# A helical minibinder for a Geobacteraceae SPOR domain-containing protein

The starting design is a 73-residue minibinder that rests helices 1 and 4 against its target, a SPOR domain-containing protein from Geobacteraceae. All structures and binding effects here are computed, and none is measured.

Target sequence: MTACGDGDGSANLPGTQRQYEWVALEQLLLPTPLPENGKYAILVGEFAVVEGANNLHLQVTALGLLSSIIPVVDKDGQHSFFVSAGSFESLDEAREHRLPISRDLRINDPLSIILLPPEN

Starting sequence: SLEEIVENVIEARLKAAYELFDRFEELVAEYGPEEAERRLKEEPDYKEKPAKASGSGGNRHFNRMVAIYKAAQ

Predicted structure:
């Protein structure tokens, strides 16, 4: 019997190594037709390791924008971490924000728009 | 100022890249990504802008966008 609430093995649980819920890359692409209640964001970075994504995520939130780090897996099983900026109600709204966000983050590369995964 | 001129050039390049991205998205919705790429590259404006720019950030990023959409099929 664990020492209450079945927490006995918790110090040895490996959950921290498998903590990411990976999103299939195709779920972030713009579908046809666009979903009725879709939320759209600007993809401001893609990173192989989460530490790089953390730094950009903090920069986005420091500007007062919503931001997510999205663990992504492609069809070949390659893992990456996408950083999103904003949460827009339409594709047109997201398009209007690409230049202001590029300016604020000092990013000189063109930015893509993704469909945010649903929040449950 | 010089800084202002550089920012205007960067912004003009970004606007051109976004027109290309948005056009590709329209074509994907109608024809799928492989046909969209083919049709887009045959438009007169495409051949004069991204295809001629060696090492252009817009060209590299467009090619990556196209590759991602194709891979998702």

On helix 1, L14, A17, Y18 and F21 surround target P110, while E11, D22 and E25 pair with target arginines. On helix 4, I68 and Y69 cover target L25 and L29. Residues belong to the binder unless labelled as the target's. Each candidate is compared with the parent sequence, the best design so far.

## F21Q and A71R

In terms of binding, F21Q with A71R is predicted to make the binder superior to the starting design. Q21 trades contact with target P110 for hydrogen bonds to target R98 and the L111 backbone. Where alanine only grazes target K75, R71 forms salt bridges with target E46 and D74 and a backbone hydrogen bond with K75. Either mutation may contribute, and both are carried forward.

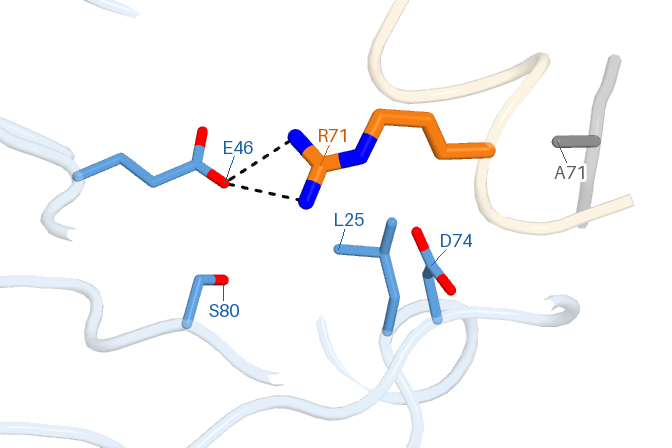
A71R beside target L25, E46, D74 and S80, with the old side chain gray, the new one orange and target residues blue. Throughout, dashed lines are the polar contacts of just the one model drawn; only those that persist from model to model count as bonds in the text.

## A29Y and R71Q

A29Y and R71Q alter the binder, and its predicted grip loosens. Y29 only brushes target T32, against which alanine sits. Neutral Q71 touches target K75 but loses both salt bridges, a likely cost. The parent stays.

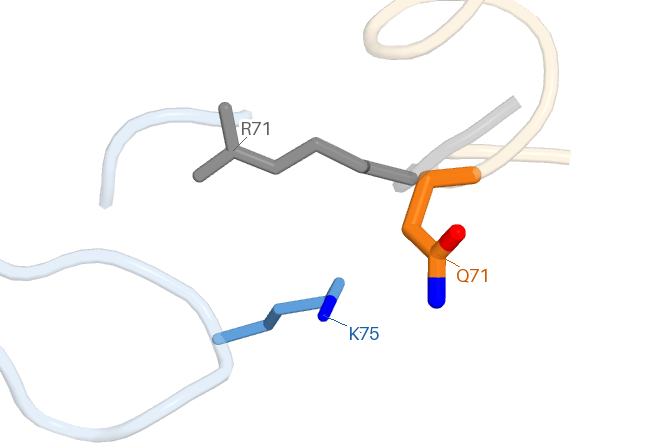
R71Q near target K75, with the old binder laid onto the new pose.

## Y18R and R71A

Y18R with R71A versus the parent sequence: much weaker predicted binding. No reliable pose emerges. Presumably R71A forfeits the salt bridges, while Y18R replaces a ring lying against target R98, P110 and L111 with a positive charge that this target arginine would repel.

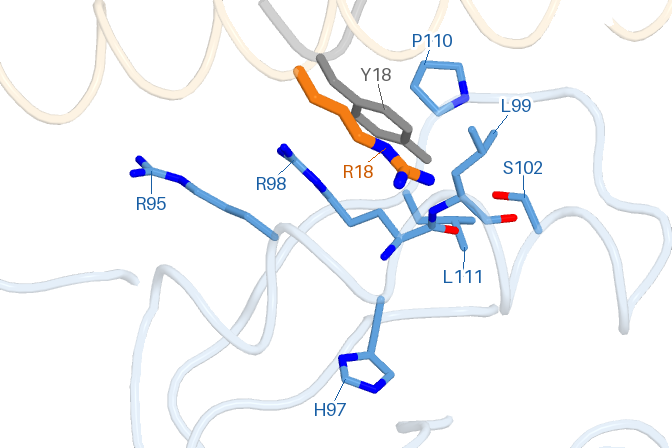
Y18R near target R95, R98 and P110, with the variant laid onto the earlier pose.

## L14E and D22Y

If L14E and D22Y are introduced, the computed verdict is severe impairment, with the pose uncertain. In the parent, L14 nestles among target L99, D109 and P110, and D22 pairs with target R95 and R98. Burying an acid and removing those charge pairs could both hurt.

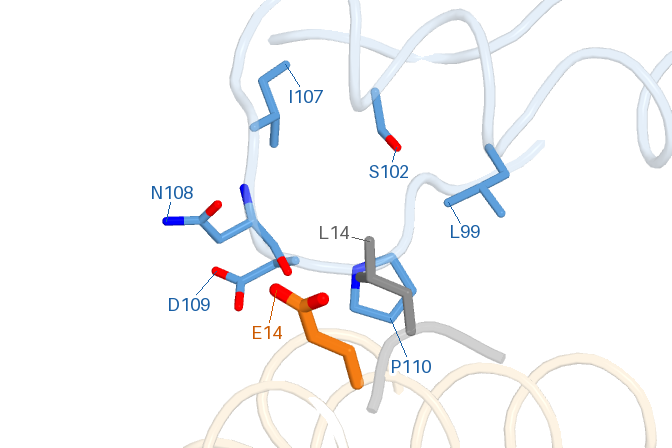
L14E among target L99, D109 and P110.

## I10N and Y18R

Predicted binding under I10N and Y18R is greatly impaired, and the binder cannot be placed reliably. I10N removes a hydrophobic side chain from beside target N108. Arginine at 18 is again suspect, though it is not tested alone.

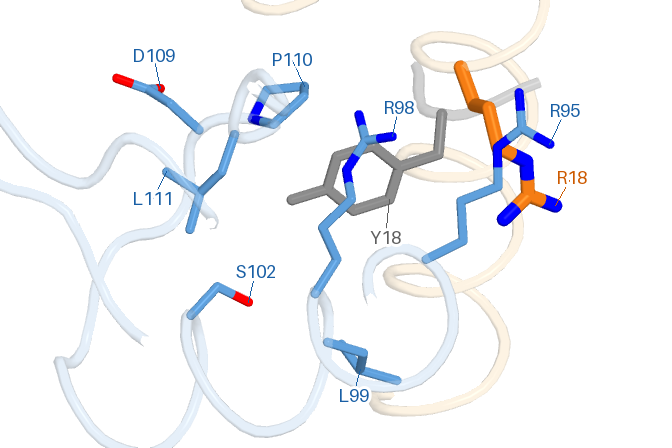
Y18R beside target R98, L99 and P110.

## R64L and A72S

Summary for R64L and A72S: a predicted setback. L64 gives up a salt bridge to target D109 and finds no lasting contact. S72 keeps alanine's neighbours, target L25, E26 and L29, so the lost charge pair is the more visible explanation.

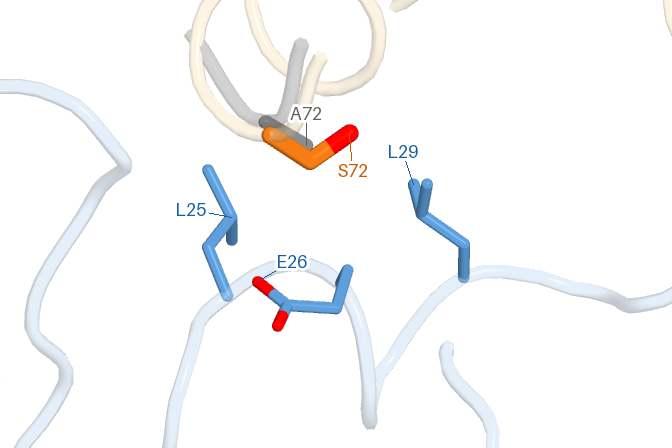
A72S against target L25, E26 and L29.

## Y18F, Q21Y, I68L and Q73Y

For binding, these four mutations are expected to leave the binder on par with the parent sequence. F18 and Y21 lose their predecessors' hydrogen bonds but lie against target P110 and L111. L68 adds contact with target L29 and F82, and Y73 hydrogen-bonds to the target L30 backbone. Gains and losses may cancel, and the parent stays.

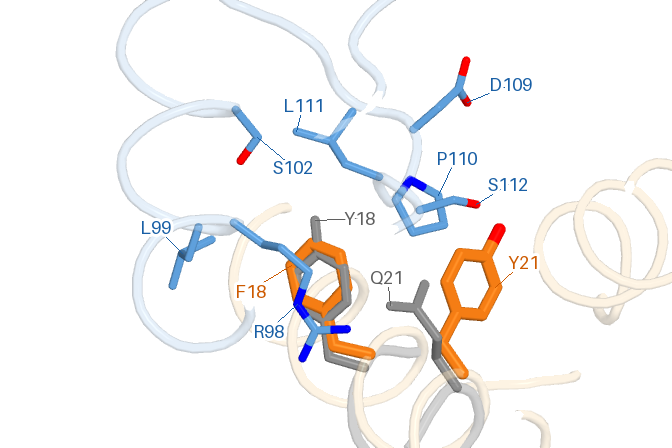
Y18F and Q21Y around target R98, P110, L111 and S112.

## E7R, Y18L and I68L

With E7R, Y18L and I68L, the modelled grip tightens. L18 fits against target R98, L99 and P110 without tyrosine's hydrogen bonds, suggesting that nonpolar contact suffices there. L68 reaches target L29 as well as L25. R7 gains contact with target R103, despite their like charges. No single mutation can be credited, and all three enter the parent sequence.

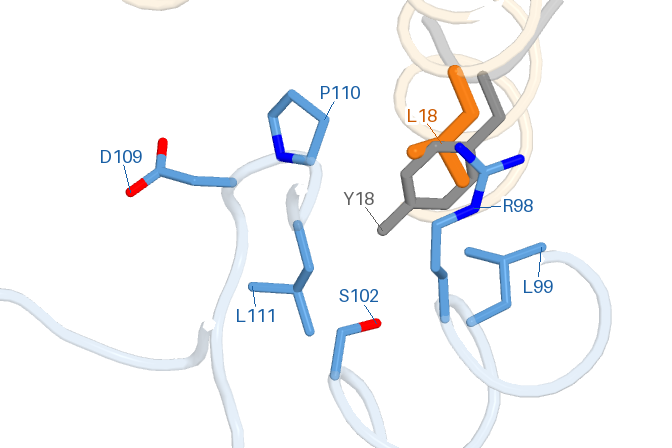
Y18L against target R98, L99 and P110.

## D22A and R71Q

Against the parent sequence, D22A with R71Q is predicted to bind far more weakly. There is no dependable pose, plausibly because both helices lose salt bridges: D22's to target R95 and R98, and R71's to target E46 and D74.

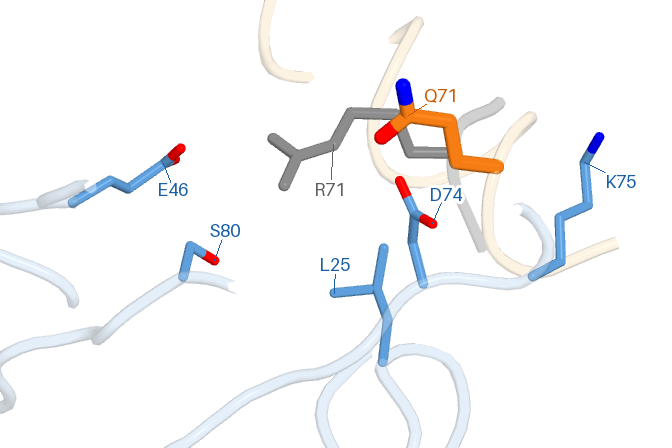
R71Q near target E46, D74 and K75.

## G57F, R60Y, N63D and M65F

Introducing G57F, R60Y, N63D and M65F brings a predicted improvement in binding. None of these helix 4 positions holds a steady target contact in the parent. Now F65 rests on target S112 and F57 skims target N108 and P110, while Y60 and D63 remain unengaged. The added aromatic surface may help, though the contacts explain little. All four are carried forward.

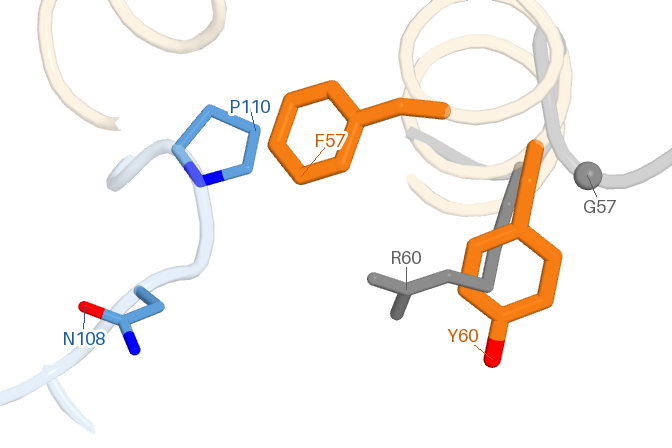
G57F and R60Y with target N108 and P110, the old binder laid onto the new pose.

## L14F, Q21M, E25G and A72I

Under L14F, Q21M, E25G and A72I, computed binding is badly impaired and the pose is unresolved. F14 and I72 may crowd their sites. Methionine cannot replace Q21's hydrogen bond, and glycine removes E25's salt bridge to target R95 while possibly destabilizing the helix.

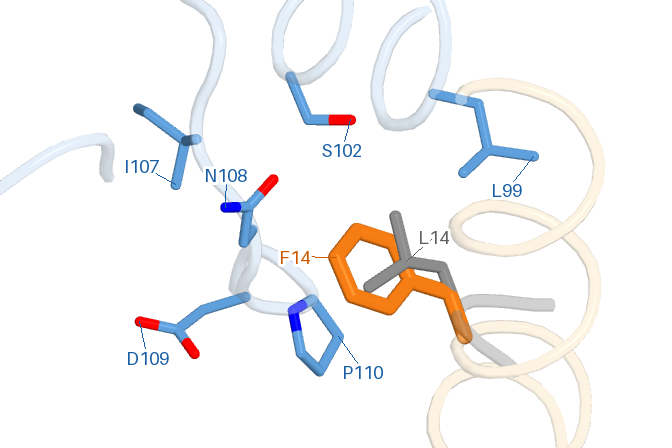
L14F among target L99, D109 and P110.

## F65M, L68A and R71E

F65M, L68A and R71E amount to a large predicted setback. The pose shifts, M65 leaves target S112, and A68 retains only target L29 of leucine's three partners. E71 reverses the charge that pairs with target E46 and D74, so helix 4 probably suffers in both packing and electrostatics.

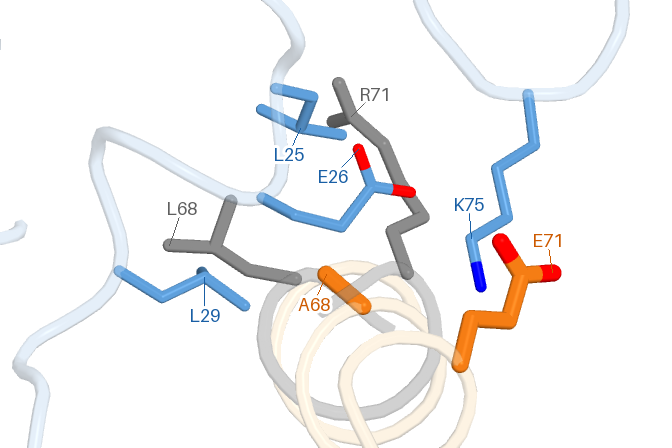
R71E and L68A near target L25, L29 and K75, with the old binder laid onto the new pose.

## L14A, A16D and L68A

L14A, A16D and L68A are predicted to make the binder far inferior to the parent sequence. No trustworthy pose results. Trimming both leucines likely strips hydrophobic contact from both helices. A16 has no steady target contact, so its replacement's role is unclear.

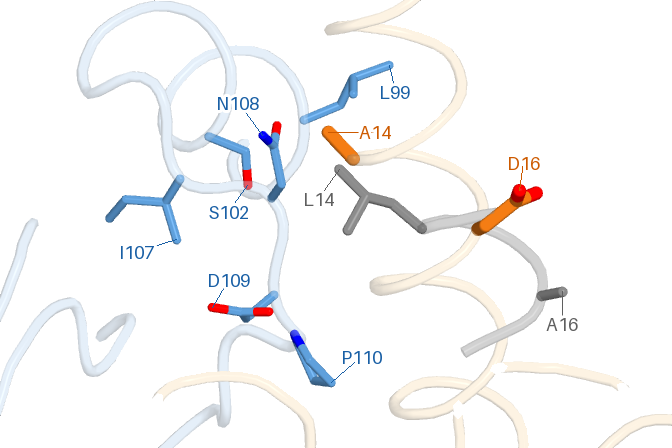
L14A and A16D with target L99, D109 and P110.

## L18I, D22E, H61L and L68V

L18I, D22E, H61L and L68V loosen the predicted grip sharply. I18 loses target P110, E22 keeps the salt bridge to target R95 but not R98, L61 loses target D109, and V68 scarcely reaches target L25 and L29. Three of these mutations are conservative, suggesting that length and branching matter alongside chemical class.

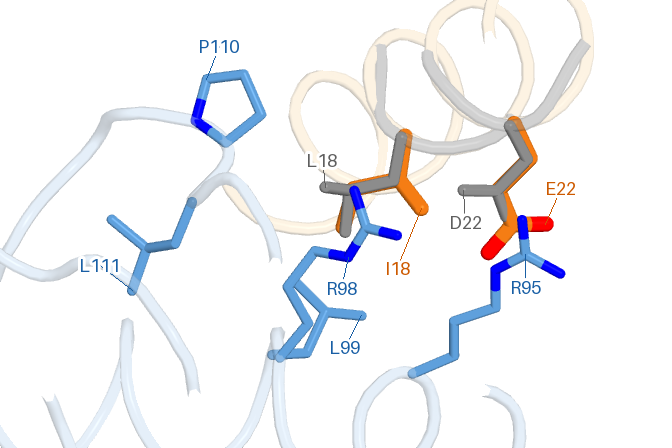
L18I and D22E beside target R95, R98, L99 and P110.

## R7F, A17S and L18A

R7F, A17S and L18A versus the parent sequence: far weaker computed binding, with no settled pose. Phenylalanine cannot reproduce R7's hydrogen bond to target N108. A polar S17 and a shortened A18 probably leave target P110 poorly covered.

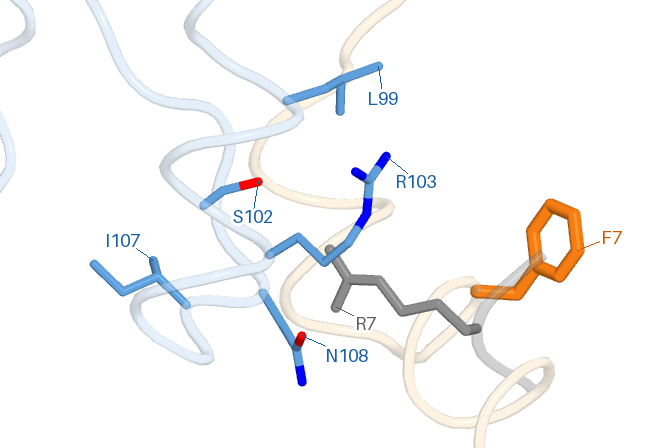
R7F near target R103 and N108, with the variant laid onto the earlier pose.

## E11L and R71H

If E11L and R71H are introduced, the prediction is a major impairment. L11 touches target R103 but loses the salt bridge to it. H71, shorter than arginine and mostly neutral, contacts target K75 without pairing with target E46 or D74. Both losses plausibly count.

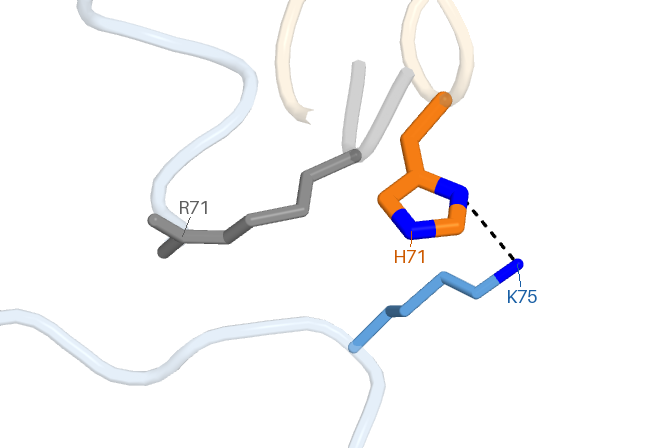
R71H beside target K75, with the old binder laid onto the new pose.

## I10Y and Y69L

Modelled binding under I10Y and Y69L is heavily impaired. Y10 only grazes target N108, where isoleucine sits snugly, and L69 still meets target L29. These modest contact changes do not explain so large a drop.

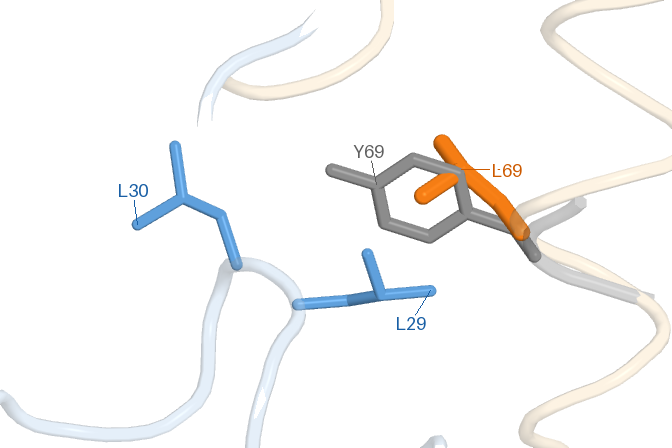
Y69L beside target L29 and L30.

## L14M and R71E

Summary for L14M and R71E: a large predicted setback. M14 keeps leucine's contacts and adds target N108. E71 retains the backbone hydrogen bond with target K75 but loses both salt bridges and sits near the like charge of target D74, making it the likelier cause.

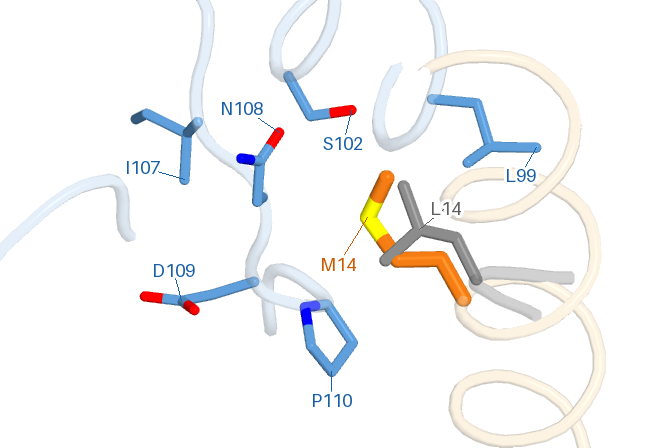
L14M among target L99, N108, D109 and P110.

## The resulting design

The best design carries E7R, Y18L, F21Q, G57F, R60Y, N63D, M65F, I68L and A71R. It is predicted to bind far better than the start, with a confidently modelled interface.

Final sequence: SLEEIVRNVIEARLKAALELQDRFEELVAEYGPEEAERRLKEEPDYKEKPAKASGSFGNYHFDRFVALYKRAQ

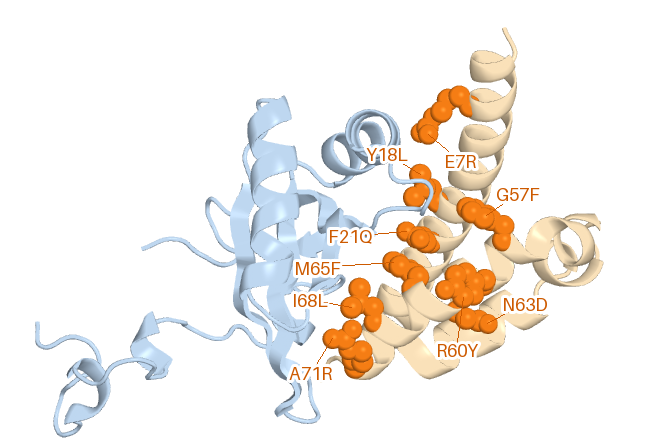
The final complex, with the target pale blue, the binder pale orange and side chains that differ from the start as orange spheres.

## What the target wants

The predictions favor two hydrophobic patches flanked by complementary charges. On helix 1, L14, A17 and L18 cover the surface around target L99 and P110, and Q21 hydrogen-bonds to the target L111 backbone. The acids E11, D22 and E25 meet target R103, R95 and R98. On helix 4, L68 and Y69 cover the patch around target L25 and L29, F65 rests on target S112, and R71 pairs with target E46 and D74.

Every candidate that replaces R71, L14 or D22 fares worse. The predictions also disfavor arginine, alanine or isoleucine at 18, small side chains at 68, and I10Y with Y69L. Because the mutations always come in groups, each single-position preference remains an inference.